# Redesigning a nanobody against a Streptomyces NucA/NucB protein

The surface this nanobody covered was made of a short helix, exposed loops and a neighbouring strand, offering a mix of hydrophobic side chains, charges and backbone groups. It belonged to a NucA/NucB deoxyribonuclease domain-containing protein from Streptomyces. Every structure and binding outcome here was computed, and none was measured.

Target sequence: MFVVDGSRTPKIAINDKSAIDAGHPFLLTAMRNSKDGYLNRELAGCGKSVWNGPQSCDEYPFASTFEGGIGAQTMGVPVAEQRTQFRDLGKFMSTNRMKRGDQFLVAVTNVRREHGIYIAG

Starting nanobody: EVQLVESGGGLVQPGRSLTLSCAASGFTVSSRRLGWYRQAPGKQRELVAAISDWRTYAADSVKGRFTISRDNAKNSIYLQMNSLRPEDTALYYCAARTVRGTPAPVYWGQGTQVTVSS

Predicted structure:
């Protein structure tokens, strides 16, 4: 299980939780191919030609999964959060020896919804 | 109303070629991110090829064999599939998203079947 912690990456956790609540899958399938991951980012609208600002484009489902790409939900997040997420997901994949086609669950913690608004922390 | 209609699928022998077409209505293909996806029974849907305003992409599994193209006059995109293999057997879908803005709506076609068998 890969855990997205709202106390570590609050904006990413909000995007991920709201995407799952909206019906995006929480059982994801690893692609293990960084080139195809960049294609997923381009198709989602998160390509470098679109996002050059101080924020980074976050995607759910993740660009490194078969479920990512053109249908992903996106949100602008602080670059520092994106760096943390990239490192955390990379470590998860490496630690669990994830191969192409292996599935994993996503859980989001430290996010709550009050009066229709998502709050992380 | 936005529609994407795939055609050109069929039964072909290994090593042969097919061209898939995706005709769009309700929007112009020049202003969208478009891609071809495929799904075989029991497998995850996977990206095969994609096109944007300025470049094309192909998945590693089909690179050198499949080429995506766009014809703005016919408001269509195409997938040229060469050197077909049995593992290319799948239902092929086209999909579209706007070039600018997030989150933009995503549209899917119904799919066209490609079967590669003797």
């Amino acid at each position: 299980m890969f855990v997205v912690d709202g106390s570590r990456t609050p904006k990413i956790a909000i995007n991920d939780k709201s995407a799952i609540d909206a019906g995006h899958p929480f059982l994801l399938t690893a692609m293990r191919n960084s080139k195809d991951g960049y294609l997923n980012r381009e198709l989602a609208g998160c390509g470098k030609s679109v996002w050059n600002g101080p924020q980074s484009c976050d995607e759910y489902p993740f660009a490194s999964t078969f479920e990512g790409g053109i249908g992903a939900q996106t949100m602008g997040v602080p670059v520092a959060e994106q760096r943390t997420q990239f490192r955390d997901l990379g470590k998860f994949m490496s630690t669990n020896r994830m191969k192409r086609g292996d599935q994993f669950l996503v859980a989001v913690t430290n996010v709550r919804r009050e009066h229709g608004i998502y709050i992380a922390g | 109303e936005v529609q994407l209609v795939e055609s050109g699928g069929g039964l072909v022998q290994p090593g042969r070629s097919l061209t898939l077409s995706c005709a769009a209505s309700g929007f112009t293909v020049s202003s969208r991110r478009l891609g071809w996806y495929r799904q075989a029974p029991g497998k995850q849907r996977e990206l095969v090829a994609a096109i944007s305003d300025w470049r094309t992409y192909a998945a590693d599994s089909v690179k050198g064999r499949f080429t995506i193209s766009r014809d703005n006059a016919k408001n269509s995109i195409y997938l040229q599939m060469n050197s077909l293999r049995p593992e290319d057997t799948a239902l092929y879908y086209c999909a579209a998203r706007t070039v600018r803005g997030t989150p933009a709506p995503v549209y899917w076609g119904q799919g066209t079947q490609v079967t590669v068998s003797s």

Residues are numbered sequentially along each chain, without an antibody scheme. Each mutant was made from the best design so far, with substitutions in the nanobody's binding loops, CDR1 to CDR3.

Mutant 1. With alanine 58 to tyrosine and arginine 97 to lysine, predicted affinity declined from that of the starting design. In CDR2, Ala58 had only grazed the target, while Arg97 in CDR3 had rested against target Ala44 and Ile70 and hydrogen-bonded to the backbone of Ile70 and Ala72. The mutant could not be placed reliably, and neither substitution could be blamed alone.

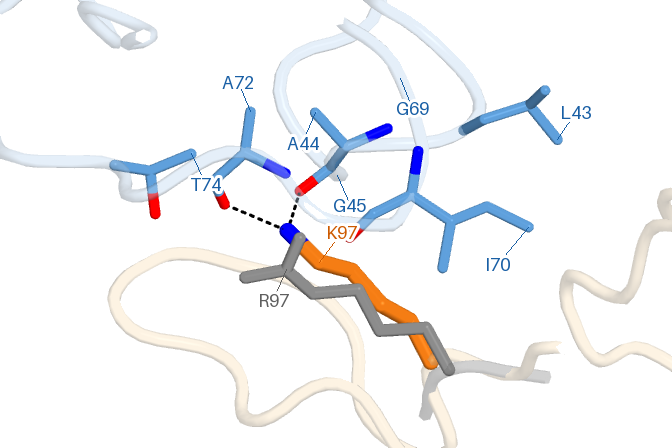
Arginine 97 to lysine, with the old side chain gray, the new one orange and target residues, including Ala44, Ile70 and Ala72, blue. Only one of the repeated predictions is pictured each time, with dashes for its possible hydrogen bonds; the text counts only contacts that most of the models share.

Mutant 2. For alanine 59 to arginine, alanine 96 to phenylalanine and valine 106 to arginine, modelled binding deteriorated. The alanines had brushed target Asp36 and Ile70 respectively, and Val106 had leaned on target Ile70 and Gly71. All three replacements were larger, so crowding was plausible, but no dependable complex emerged to show it.

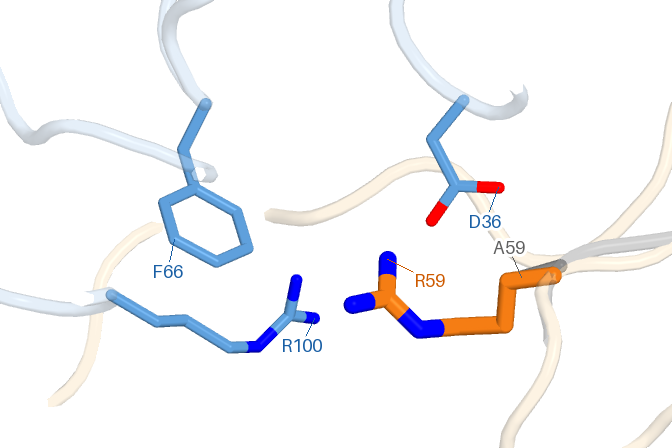
Alanine 59 to arginine, overlaid on the earlier pose beside target Asp36, Phe66 and Arg100.

Mutant 3. Carrying leucine 34 to glutamate and arginine 97 to lysine, the binder formed a weaker predicted interaction. Leu34 in CDR1 had scarcely reached target Leu43, and the new contacts were uncertain. Lysine may have been a poor stand-in for arginine, or a charge at the usually inward-facing position 34 may have disturbed the nanobody itself.

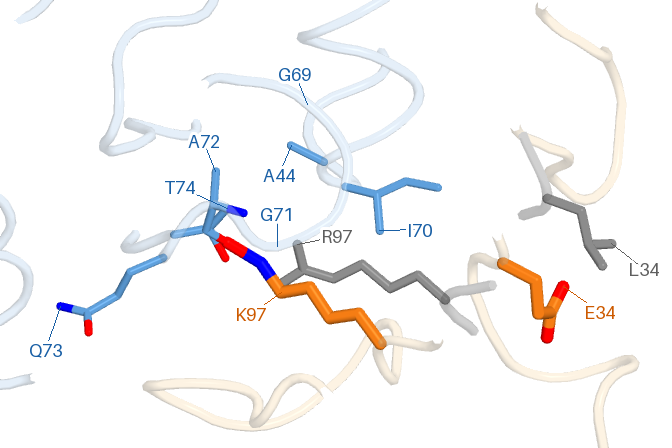
Arginine 97 to lysine and leucine 34 to glutamate, with target Ala44 and Gly69 through Thr74.

Mutant 4. The alanine 95 to tyrosine variant was a weaker computed binder than the best design so far. Ala95, at the base of CDR3, had sat directly against target Ile70. No convincing arrangement was found for the mutant, suggesting that a space suited to a methyl group could not take a ring.

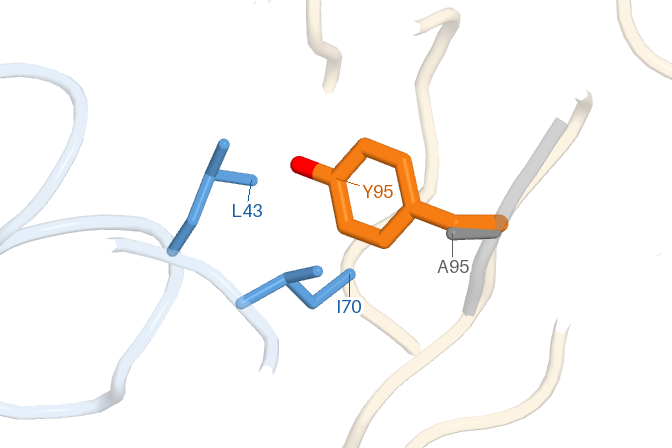
Alanine 95 to tyrosine, overlaid on the earlier pose near target Leu43 and Ile70.

Mutant 5. Changing alanine 95 to tryptophan seemed to hurt predicted binding. The alanine's contact with target Ile70 again gave way to an uncertain placement. Both aromatic substitutions pointed to a shortage of room, even though the neighbouring surface was hydrophobic.

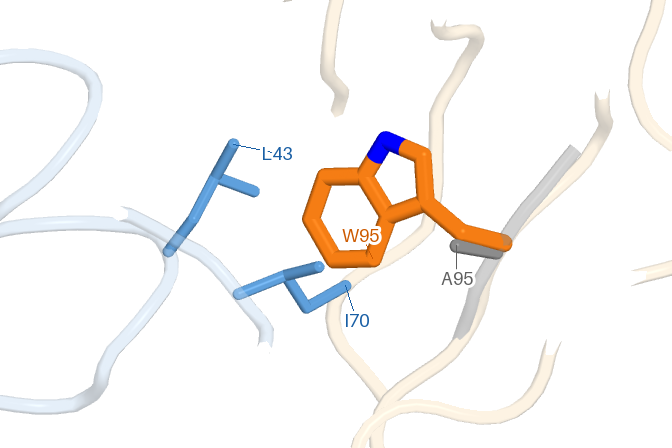
Alanine 95 to tryptophan, overlaid on the earlier pose near target Leu43 and Ile70.

Mutant 6. With arginine 97 to alanine, predicted affinity stayed about level. Ala97 still touched target Ile70 but gave up the arginine's backbone hydrogen bonds. New contacts may have compensated: binder Arg33 met target Ala44, and binder Tyr57 and the Asp60 backbone hydrogen-bonded to target Glu42 and Asp36 respectively. Arginine was therefore dispensable here, though the starting design remained the best so far.

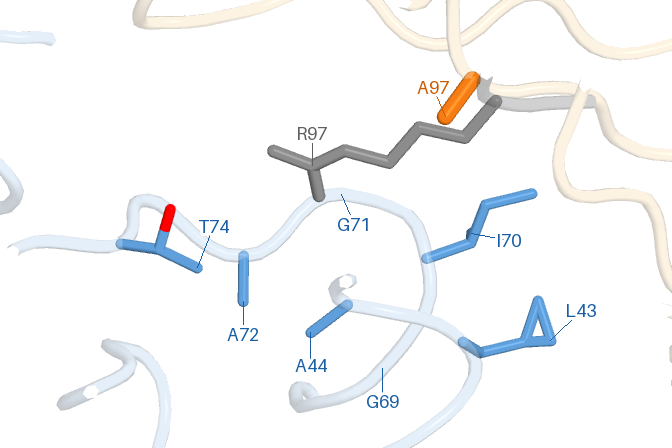
Arginine 97 to alanine, with target Ala44, Ile70 and Ala72.

Mutant 7. For proline 103 to asparagine, modelled binding improved. Pro103 in CDR3 had made no lasting contact, whereas Asn103 lay against target Gln73 and hydrogen-bonded to the backbone of Thr74. Unlike proline, asparagine can donate hydrogen bonds from both backbone and side chain, which probably suited this exposed strand. The substitution was carried forward.

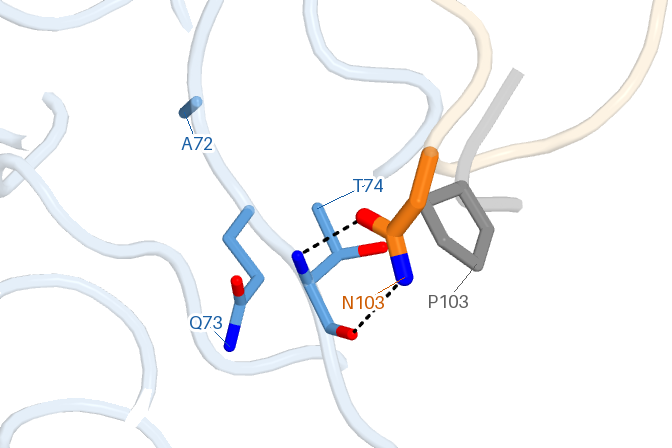
Proline 103 to asparagine, beside target Ala72, Gln73 and Thr74.

Mutant 8. Carrying alanine 50 to phenylalanine, arginine 97 to leucine and threonine 102 to serine, the binder formed a far weaker predicted interaction than the best design so far. Ala50 had contacted target Leu43, Thr102 had contacted target Thr74, and Arg97 had bonded to the target backbone. Crowding at position 50 was one possible cause, but without a trustworthy structure the effects could not be separated.

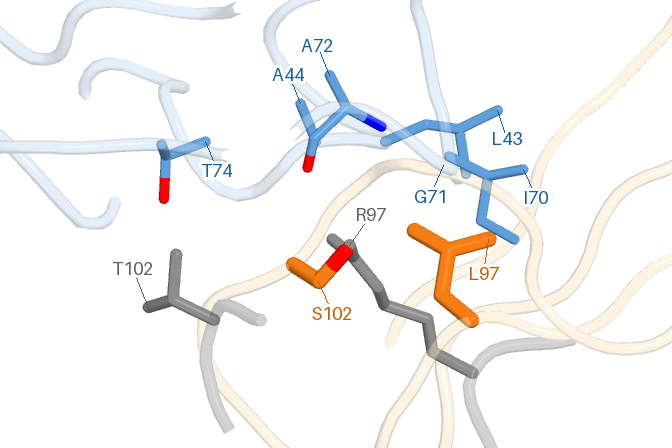
Arginine 97 to leucine and threonine 102 to serine, overlaid on the earlier pose near target Ile70 and Thr74.

Mutant 9. The asparagine 103 to tyrosine variant was a much weaker computed binder, with no well-defined position on the target. Asn103 had fitted against target Gln73 and the Thr74 backbone. A bulky ring probably could not reproduce that close polar contact.

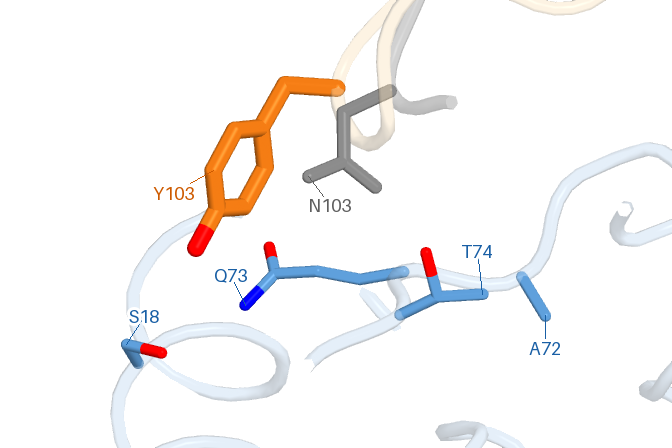
Asparagine 103 to tyrosine, overlaid on the earlier pose beside target Gln73 and Thr74.

Mutant 10. Together, threonine 56 to isoleucine and threonine 102 to proline helped predicted binding. Position 56 went from no steady contact to skimming target Leu39. Position 102 traded target Thr74 for Trp51, Cys57, Met75 and Gly76, a largely nonpolar patch that plausibly suited proline's ring. The binder also shifted: its Tyr37 hydrogen bond moved from the backbone of target Ile70 to Gly71, and its Asp60 gained a salt bridge with target Arg100. Neither substitution was tested alone, and both were kept.

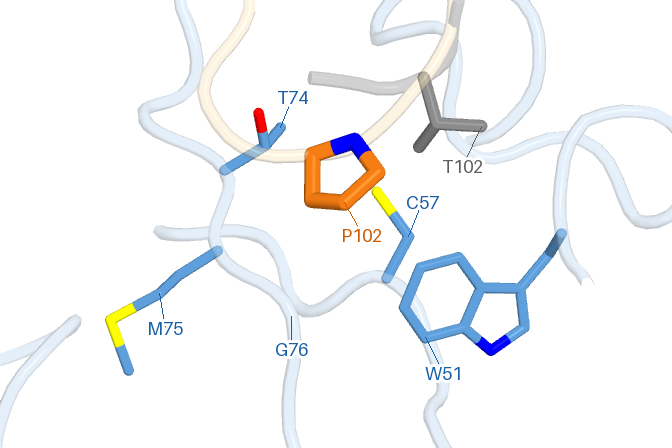
Threonine 102 to proline, with the old binder overlaid on the new pose near target Trp51, Cys57, Met75 and Gly76.

Mutant 11. With arginine 55 to tyrosine and arginine 97 to tyrosine, predicted affinity fell sharply. Arg55 in CDR2 had rested on target Leu39, and Arg97 had hydrogen-bonded to the backbone of target Ala44, Ile70 and Ala72. Rigid rings may have fitted poorly where flexible arginines had lain, although no reliable model showed how.

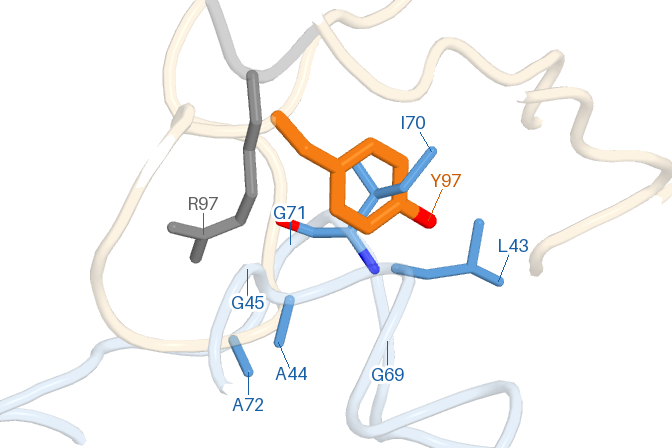
Arginine 97 to tyrosine, overlaid on the earlier pose among target Ala44, Ile70 and Ala72.

Mutant 12. For leucine 34 to isoleucine, arginine 97 to phenylalanine and proline 102 to tyrosine, modelled binding deteriorated greatly. Leu34 had made only a glancing contact, but the other changes removed Arg97's hydrogen-bonding group and Pro102's compact fit near target Met75. The new placement was doubtful, perhaps because CDR3 had become too bulky.

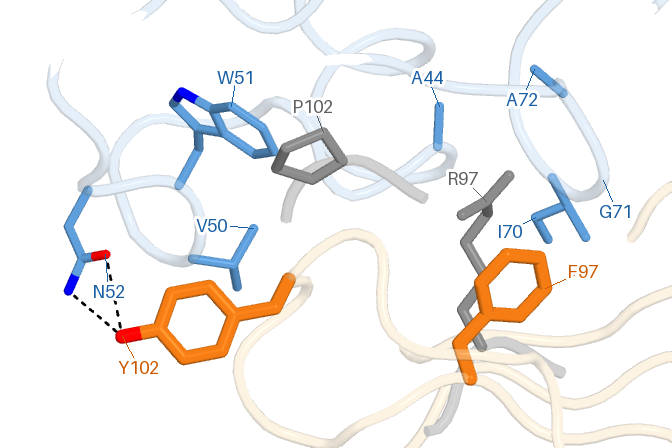
Arginine 97 to phenylalanine and proline 102 to tyrosine, with target Ala44, Trp51 and Ile70.

Mutant 13. Carrying arginine 100 to glutamine, the binder formed a far weaker predicted interaction and could not be positioned with confidence. This CDR3 arginine had made a salt bridge with target Glu42 and touched target Val50. Glutamine is shorter and neutral, so the lost charge pairing was a likely cause.

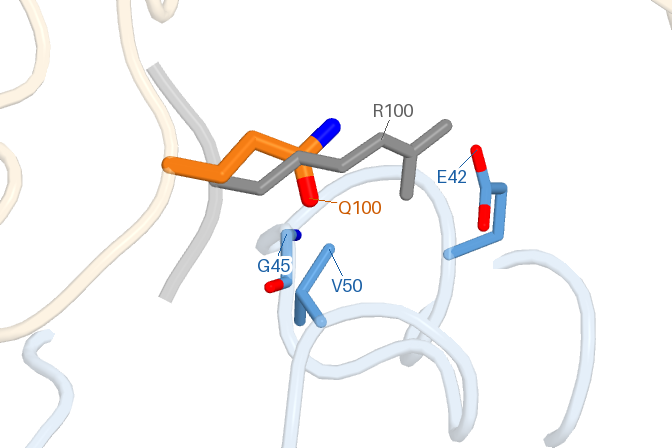
Binder arginine 100 to glutamine, overlaid on the earlier pose near target Glu42, Gly45 and Val50.

Mutant 14. The arginine 33 to tryptophan variant was a much weaker computed binder, with no credible bound arrangement. Arg33 in CDR1 had paired with target Glu42 while lying against Leu43 and Ile70. Tryptophan removed the charge and may have been too broad for the space between helix and loop.

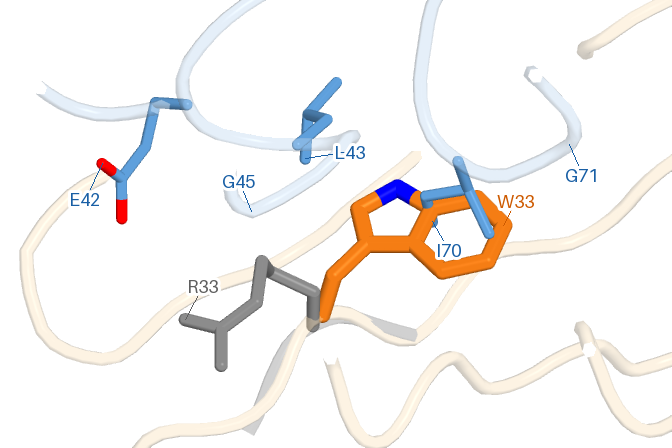
Arginine 33 to tryptophan, overlaid on the earlier pose among target Glu42, Leu43 and Ile70.

Mutant 15. Changing serine 52 to aspartate and alanine 104 to aspartate seemed to hurt predicted binding badly. Ser52 had lightly touched target Glu42 and Leu43, and Ala104 had just reached target Thr74. Repulsion between binder Asp52 and target Glu42 was a reasonable guess, but the complex was unresolved and either aspartate could have contributed.

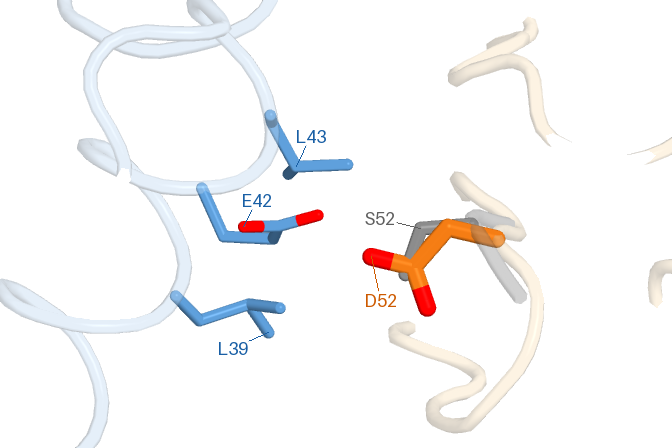
Serine 52 to aspartate, overlaid on the earlier pose beside target Leu39, Glu42 and Leu43.

Mutant 16. With glycine 101 to valine, predicted affinity declined. Gly101 had formed a backbone-to-backbone hydrogen bond with target Gly45, whereas Val101 held no consistent contact. The binder shifted, gaining contacts through its Arg33 but losing its Tyr37 bond to target Gly71 and its Asp60 salt bridge. Glycine's small size and flexibility had probably allowed the close approach.

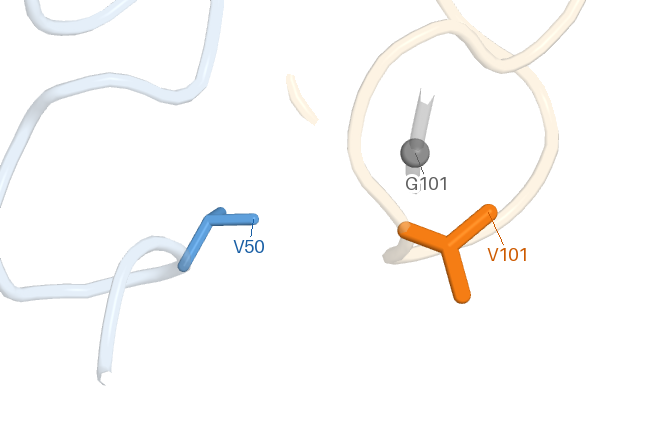
Glycine 101 to valine, with the old binder overlaid on the new pose near target Val50.

Mutant 17. For arginine 33 to asparagine, serine 52 to alanine and tyrosine 57 to arginine, modelled binding improved. Asn33 exchanged the salt bridge for hydrogen bonds to the backbone of target Glu42 and Leu43, so a charge there was not essential. Ala52 settled against target Leu43, which serine had only brushed. Arg57 kept the contact with target Leu39, reached Asn40 and Phe66, and hydrogen-bonded to Asn40 and the backbone of Phe66 and Gly68. All three were kept, their individual contributions unknown.

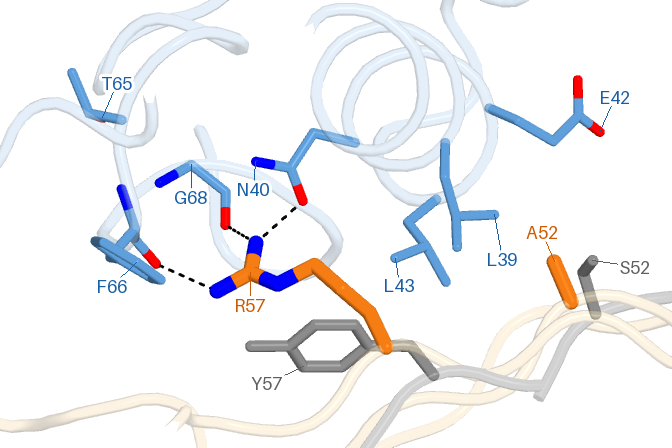
Tyrosine 57 to arginine and serine 52 to alanine, with target Leu39, Asn40, Leu43, Phe66 and Gly68.

The best design overall was mutant 17, combining Asn103 from mutant 7, Ile56 and Pro102 from mutant 10, and its own Asn33, Ala52 and Arg57. Its predicted binding was far better than that of the starting nanobody, and its interface was modelled with moderate confidence.

Final nanobody: EVQLVESGGGLVQPGRSLTLSCAASGFTVSSRNLGWYRQAPGKQRELVAAIADWRIRAADSVKGRFTISRDNAKNSIYLQMNSLRPEDTALYYCAARTVRGPNAPVYWGQGTQVTVSS

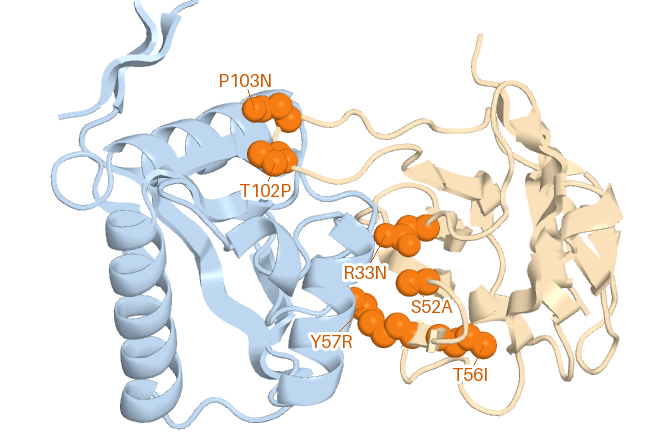
The whole final complex, with the target pale blue, the binder pale orange and side chains that differ from the start as orange spheres.

On this target, the predictions favored compact side chains against the hydrophobic spots: binder Ala50 and Ala52 on target Leu43, binder Ala95 by target Ile70, and binder Pro102 against target Cys57 and Met75. Around these, they favored hydrogen bonds to the target's backbone, supplied by asparagines at binder positions 33 and 103, glycine at 101, tyrosine at 37 and arginines at 57 and 97, although alanine served about as well at 97 in the starting design. They also favored a positive side chain at binder position 100, facing target Glu42.

The clearest thing to avoid was added bulk. Every mutant that introduced an aromatic ring had weaker predicted binding, including single substitutions at binder positions 33, 95 and 103. The predictions also went against valine at 101 and glutamine at 100 and, less certainly because they were never tested alone, against new acidic residues in the binding loops.